The starting design was a nanobody of 114 residues, modelled against a phosphotransferase from Burkholderiaceae, or possibly one domain of that protein. It lay against a largely helical surface, which it touched with all three CDR loops and part of its framework.

Target sequence: MTNRMGLQGRGSARLTFTAAQFESEILLVSNDYTANAKNVMEVLRLSARAGTEVRIQAIGPDEVAAVKVIAALLTE

Starting nanobody sequence: QVQLVETGGGLVQPGGSLRLSCTASGFTGTIVAMTWYRQAPGKQRELVAVIISKDGDTNYTDSVRGRFTISRDNTKNMVYLQMNSLKPEDTAVYYCNVVGDPSWGQGTQVTVSS

Predicted starting complex, target first:
């Protein structure tokens, strides 16, 4: 699910900090770009390409919680 | 600055129940989700439960699923953890957290022992 989002600047920092609280690896995937959700510069580059669908991938012991929380941030 | 106060911990026998409470104050932004974590001696802190503010959706680590229930009172910025069928491996300090906020409280000790 993709939402047009305020990821630039403050939004990207908030998402990145939130992602860092999870043990899982978290990726934000669009058609031609994948961002490590824990890397603010990669998230900012993704936000500059806004308007495309973004898929959340998480792998780790808290992966389901991570997806739910990150999805909630993206759709708030 | 966010302040977190956890209460409700204690000593309980296996099979017993406890209800933890957490009050979050000083938060001025939108709370997207709240969590409970626990940390046992010599182990890393682990996520126990999460509740999403918008729709009340929840998720639990496998070891507590079916035994613990997270809930929230949005009008009071409180979150709860109902802990049933407690086991010795649930022994830990329990912390709540506002997702996206670096603040931690002192936690509340839960000890499950005969």
């Amino acid at each position: 699910m993709t939402n047009r989002m305020g990821l630039q600047g403050r939004g990207s920092a908030r998402l990145t900090f939130t992602a860092a609280q999870f043990e899982s690896e978290i990726l934000l995937v669009s058609n031609d770009y994948t961002a490590n959700a824990k890397n603010v510069m990669e998230v900012l580059r993704l936000s500059a390409r806004a308007g495309t669908e973004v898929r959340i991938q998480a792998i780790g012991p808290d992966e389901v919680a991570a997806v739910k929380v990150i999805a909630a941030l993206l759709t708030e | 600055q966010v302040q977190l106060v956890e209460t409700g911990g204690g000593l309980v026998q296996p099979g017993g129940s406890l209800r933890l409470s957490c009050t979050a104050s000083g938060f001025t932004g939108t709370i997207v989700a709240m969590t409970w974590y626990r940390q046992a001696p010599g182990k890393q802190r682990e996520l126990v439960a999460v509740i999403i503010s918008k729709d009340g959706d929840t998720n639990y680590t496998d070891s507590v699923r079916g035994r613990f229930t997270i809930s929230r009172d949005n009008t009071k910025n409180m979150v709860y953890l109902q802990m049933n069928s407690l086991k010795p491996e649930d022994t830990a300090v329990y912390y709540c957290n506002v997702v996206g906020d670096p603040s931690w409280g002192q936690g509340t000790q839960v000890t499950v022992s005969s």

Residues are numbered sequentially along each chain, without an antibody numbering scheme. Every structure and binding outcome described here came from computation, and none from experiment.

In CDR1, binder V32 rested against target A72, L73 and E76, and the backbone of binder T30 hydrogen-bonded to target R14. CDR2 followed the helix that carries target A72. Binder V50 met target A65, binder I52 covered target K68, V69 and A72, and binder N59 lay on target V64 and A65. Target K68 also made a salt bridge with binder D57 and a hydrogen bond with the backbone of binder T58.

In CDR3, binder V99 touched target T18 and V69, and binder P102 touched target F17. Target Q21 formed hydrogen bonds with binder N97, the backbone of binder G100 and, through its own backbone, framework residue Y37. Next to it, target F22 supported binder L47. Each mutant carried one swap in the binder and was compared with the parent, meaning the best design up to that point.

The predicted effect of V32G, in CDR1, was strongly unfavorable. The valine had sat against target A72, L73 and E76, whereas the glycine mutant could not be placed on the target with confidence. Glycine removes the branched nonpolar side chain and makes the backbone more flexible, and either change might have unsettled the loop. The parent was kept.

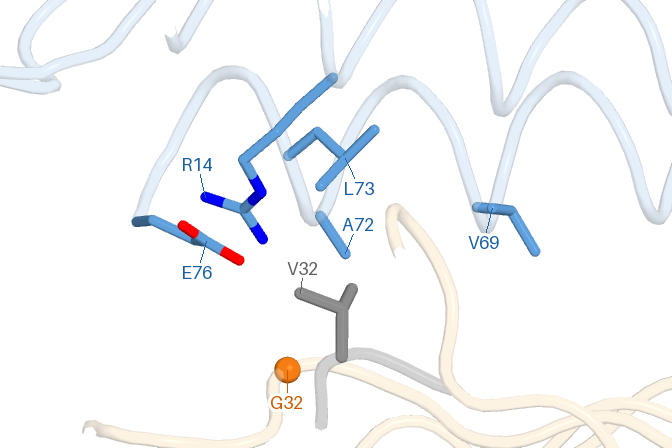
The V32G swap near target R14, V69, A72, L73 and E76, with the old side chain in gray, the new residue in orange and the target's residues in blue. Only one of the repeated predictions is pictured each time, with dashes for its possible hydrogen bonds; the text follows the consensus of the predictions, so the two can differ.

When N59I was introduced into CDR2, binding was predicted to weaken. Isoleucine kept the asparagine's contacts with target V64 and A65 and also reached target K68, but the hydrogen bond from the binder T58 backbone to that lysine disappeared. The branched side chain may have crowded the lysine, so that extra nonpolar contact came at the expense of a polar one. The swap was dropped.

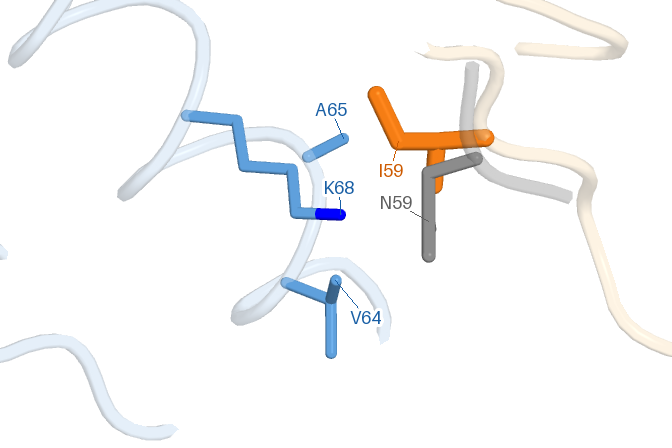
The N59I swap beside target V64, A65 and K68.

Judged against the parent, the G100D mutant, altered in CDR3, had a modelled hold that was neither firmer nor looser. The glycine's backbone hydrogen bond to target Q21 gave way to contact with target R14, including a salt bridge. Aspartate is a natural partner for arginine, but the gain may only have offset the lost bond and the cost of drawing charged groups out of water. The parent stayed in place.

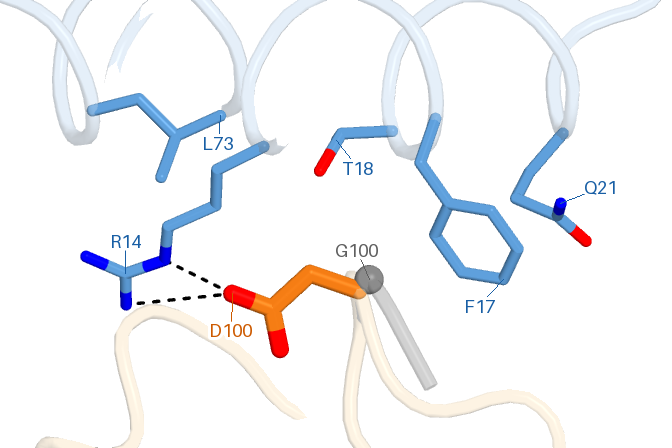
The G100D swap among target R14, F17, T18, Q21 and L73.

For D57G, in CDR2, the computed effect on binding was unfavorable. The aspartate had both leaned on target K68 and paired with its charge, while glycine made no lasting contact with the target. Binder N59 now touched the lysine, but the backbone hydrogen bond from binder T58 was lost. This suggested that the aspartate also helped position K68 for a second interaction. The swap was not retained.

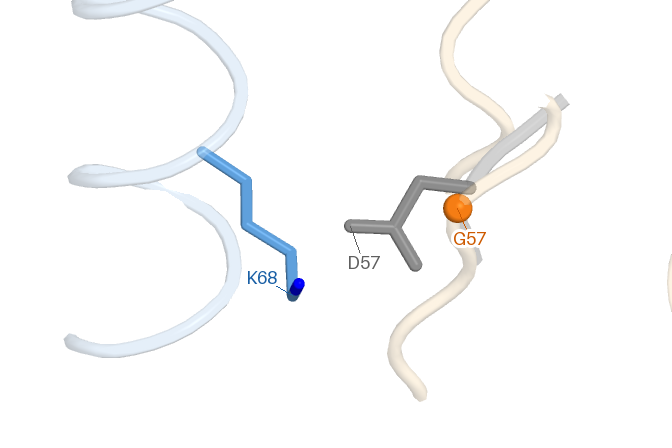
The D57G swap next to target K68.

With I52M in CDR2, binding was expected to weaken greatly. Methionine still met target K68 and V69 but lost the isoleucine's contact with target A72, and binder D57 no longer nestled against the lysine. The two side chains are similar in size and both nonpolar, yet methionine is unbranched and flexible, and it probably filled this space less snugly. The parent was unchanged.

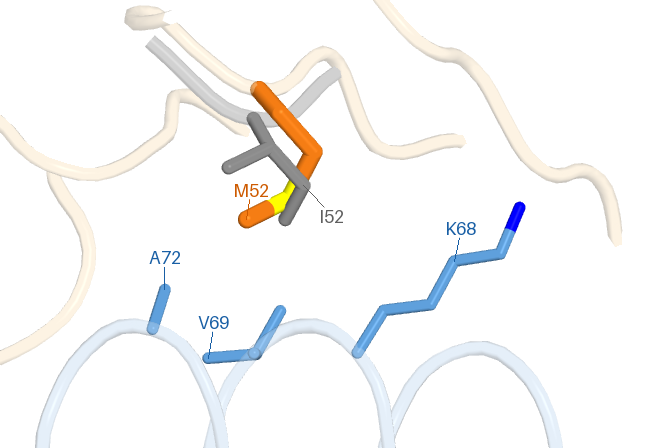
The I52M swap against target K68, V69 and A72.

Compared with the parent, the D101N mutant in CDR3 was predicted to hold the target about equally well. The aspartate had only grazed target F17 and Q21, and the asparagine formed a hydrogen bond to Q21 through its backbone. Neither that bond nor the removal of a negative charge made an evident difference, perhaps because the position lay at the rim of the interface. The swap was not adopted.

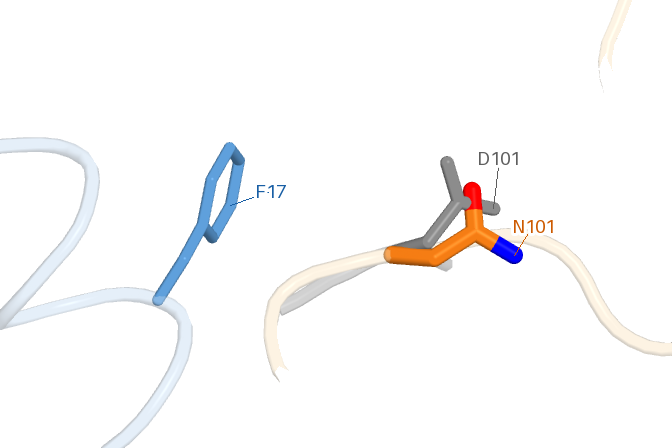
The D101N swap near target F17.

The modelled effect of D57S, in CDR2, was unfavorable. The salt bridge to target K68 was gone, and serine scarcely reached the lysine. As with glycine, binder N59 gained contact with K68 while the binder T58 backbone lost its bond to it. A short, neutral hydroxyl group apparently could not stand in for the carboxylate, and the parent kept its aspartate.

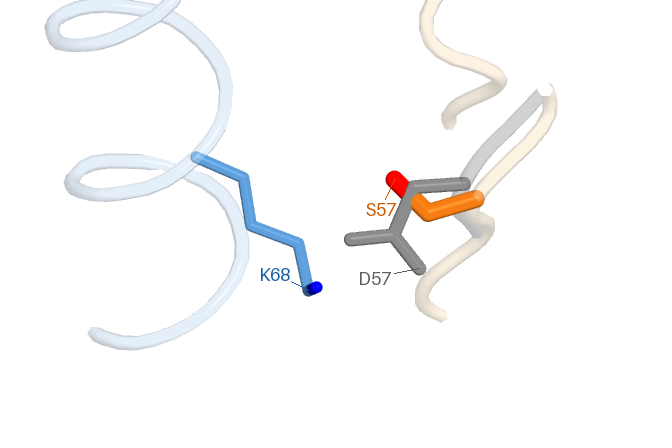
The D57S swap next to target K68.

When I52F was placed in CDR2, predicted binding fell sharply. Phenylalanine touched the same target residues as isoleucine, K68, V69 and A72, but its surroundings changed. Binder D57 no longer lay against K68, the binder T58 backbone bond was lost, and binder V99 shifted from target T18 to target L73. The ring seemed to fit only by displacing its neighbors. Taken with the methionine result, this pointed to a need for isoleucine's shape as well as its nonpolar character, and the isoleucine remained.

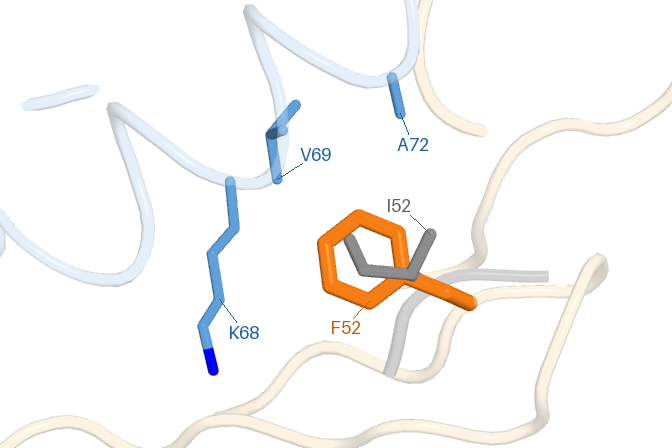
The I52F swap against target K68, V69 and A72.

Set against the parent, the V32F mutant in CDR1 had a far looser computed hold. Where valine had fitted against target A72, L73 and E76, phenylalanine yielded no reliable arrangement of the complex, so there were no new contacts to interpret. Since both removing the side chain and enlarging it had fared badly, the site probably suited a group of about valine's size. The swap was discarded.

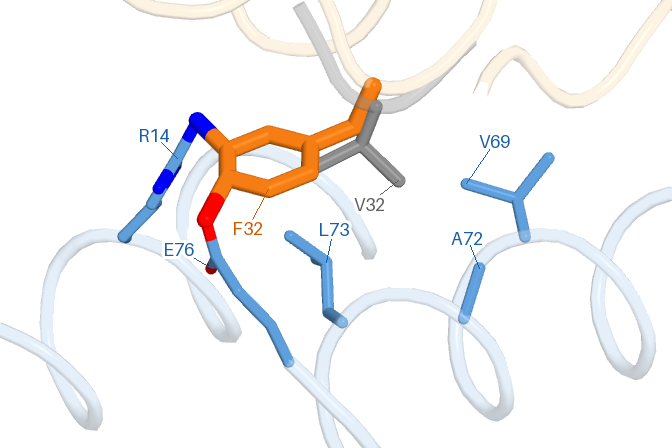
The V32F swap near target R14, V69, A72, L73 and E76.

The predicted effect of D101L, in CDR3, was essentially nil. Leucine, like the aspartate before it, merely brushed target F17 and Q21. A nonpolar side chain gains little unless it is buried, and the similar results with acid, amide and hydrocarbon suggested that the target asked little of this position. The parent was retained.

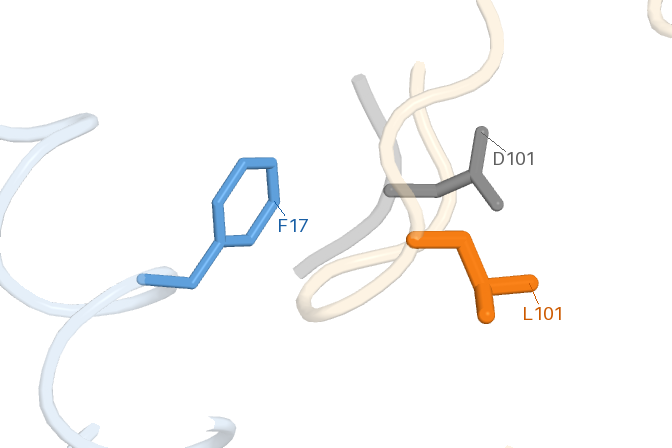
The D101L swap near target F17.

With G100S in CDR3, binding was expected to stay about the same. Serine gave up the glycine's backbone bond to target Q21, but rested on target R14 and hydrogen-bonded to target T18. As with aspartate, one polar interaction had replaced another, and the exchange appeared to be roughly even. The swap was not carried forward.

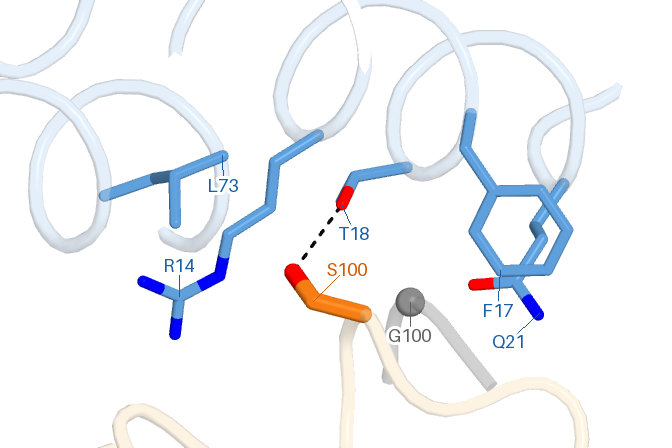
The G100S swap among target R14, F17, T18, Q21 and L73.

Relative to the parent, the K54I mutant in CDR2 was predicted to hold the target much more loosely. The lysine had made only glancing contact with target T75, yet the isoleucine mutant had no dependable placement on the target. That slight contact did not explain so large a loss, although a branched nonpolar residue might have disturbed the shape of the loop. The lysine stayed.

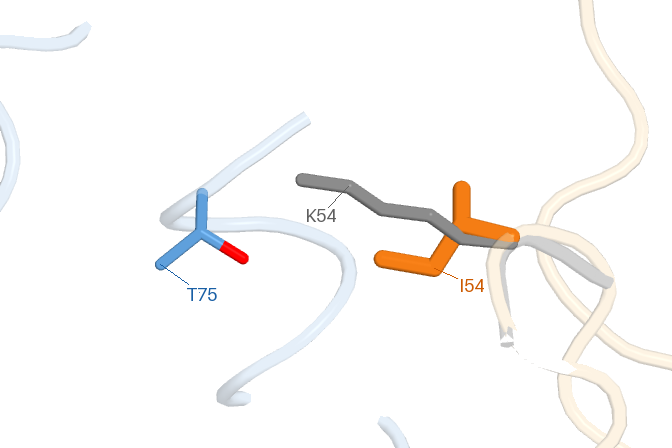
The K54I swap near target T75, with the mutant laid onto the parent's pose.

For G100A, in CDR3, the computed effect on binding was favorable. The glycine's backbone bond to target Q21 was lost, as was the contact of binder V99 with target T18, and alanine lightly touched target R14, F17, T18 and L73. These contacts alone did not account for the gain. Possibly the methyl group steadied the loop and filled a little space without the cost of burying a polar group, which aspartate and serine would have paid. This mutant became the parent.

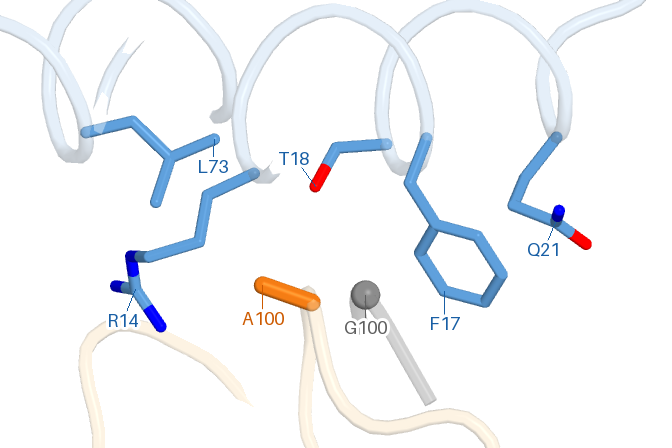
The G100A swap among target R14, F17, T18, Q21 and L73.

When D57Y was added in CDR2 of the new parent, binding was predicted to weaken severely. The aspartate had been paired with target K68, and with tyrosine no trustworthy bound position emerged. All three replacements at this site had removed the negative charge, and tyrosine's bulk may have compounded that loss. The parent, with G100A alone, was kept.

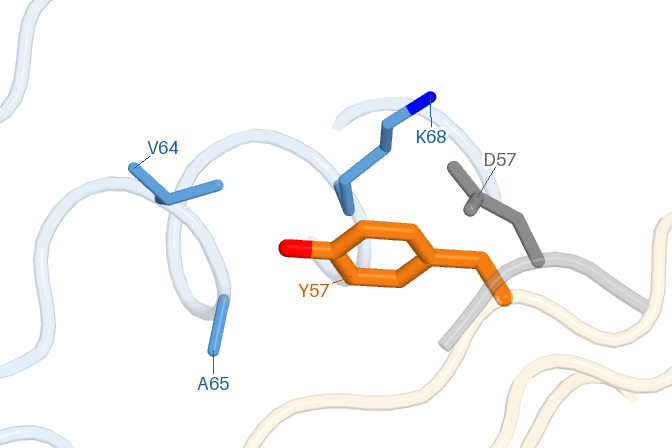
The D57Y swap near target V64, A65 and K68.

Judged against that parent, the T58W mutant in CDR2 had a far looser modelled hold. The backbone hydrogen bond to target K68 vanished, tryptophan made only marginal contact with the lysine, and binder N59 came to lie against it. Although the threonine had bonded through its backbone, its side chain seemed to matter, perhaps because a large ring shifted the strand out of bonding position. The swap was dropped.

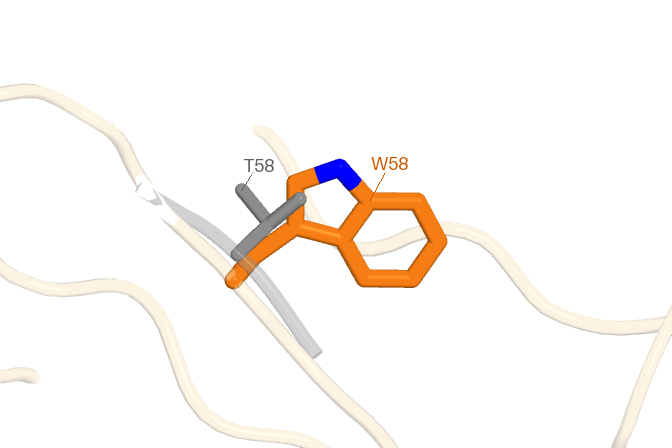
The T58W swap, with no target residue close enough to be drawn.

The predicted effect of N59G, in CDR2, was favorable. The asparagine had lain on target V64 and A65, whereas glycine hardly touched even A65. Elsewhere, binder T61 gained a hydrogen bond to the backbone of target P61, and binder Y37 settled against target Q21. Binder P102 lost contact with target F17, and binder E46 came near the like-charged target E23. Removing the side chain probably let the framework sit closer, a reading consistent with the poorer result for bulky isoleucine. The swap was kept alongside G100A.

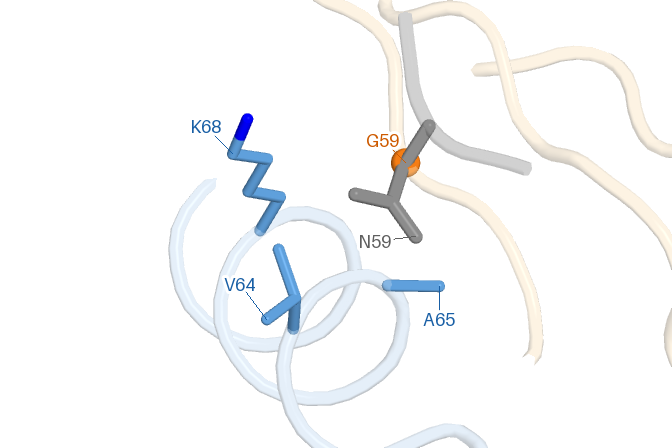
The N59G swap beside target V64, A65 and K68.

The best design overall thus carried G100A and N59G. It was predicted to bind far better than the starting nanobody, and its interface was modelled with confidence.

Final nanobody sequence: QVQLVETGGGLVQPGGSLRLSCTASGFTGTIVAMTWYRQAPGKQRELVAVIISKDGDTGYTDSVRGRFTISRDNTKNMVYLQMNSLKPEDTAVYYCNVVADPSWGQGTQVTVSS

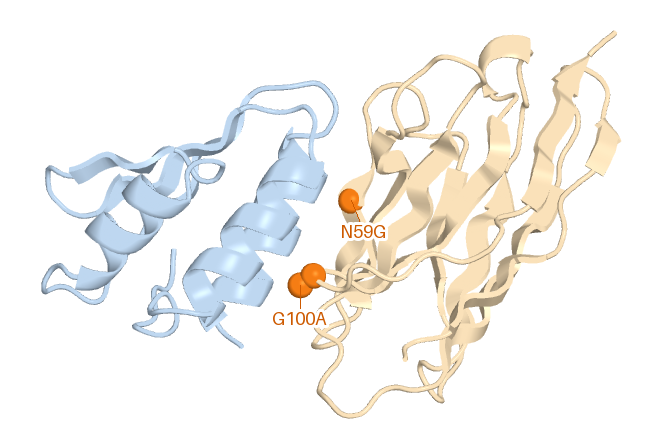
The whole final complex, with the target in pale blue, the binder in pale orange and the side chains that differ from the start as orange spheres.

Against this target, the predictions favored compact nonpolar side chains along the helical face formed by target A65, V69, A72 and L73. Binder V32 and I52 tolerated none of the replacements tried, and binder V50 and V99 completed that surface. Target K68 was best served by the negative charge of binder D57 together with the backbone hydrogen bond from binder T58. In the final model the framework added support, with binder Y37 on target Q21, binder L47 on target F22, and binder T61 and D62 at target P61, although these positions were not varied.

The predictions also favored leaving room, with glycine at binder position 59 and alanine at position 100, where it ended up against target R14. Polar side chains at 100 and the swaps at 101 brought no predicted benefit. The changes to avoid were aromatic rings at binder positions 32, 52, 57 and 58, glycine at 32, methionine at 52, isoleucine at 54 or 59, and any loss of the charge that paired with target K68.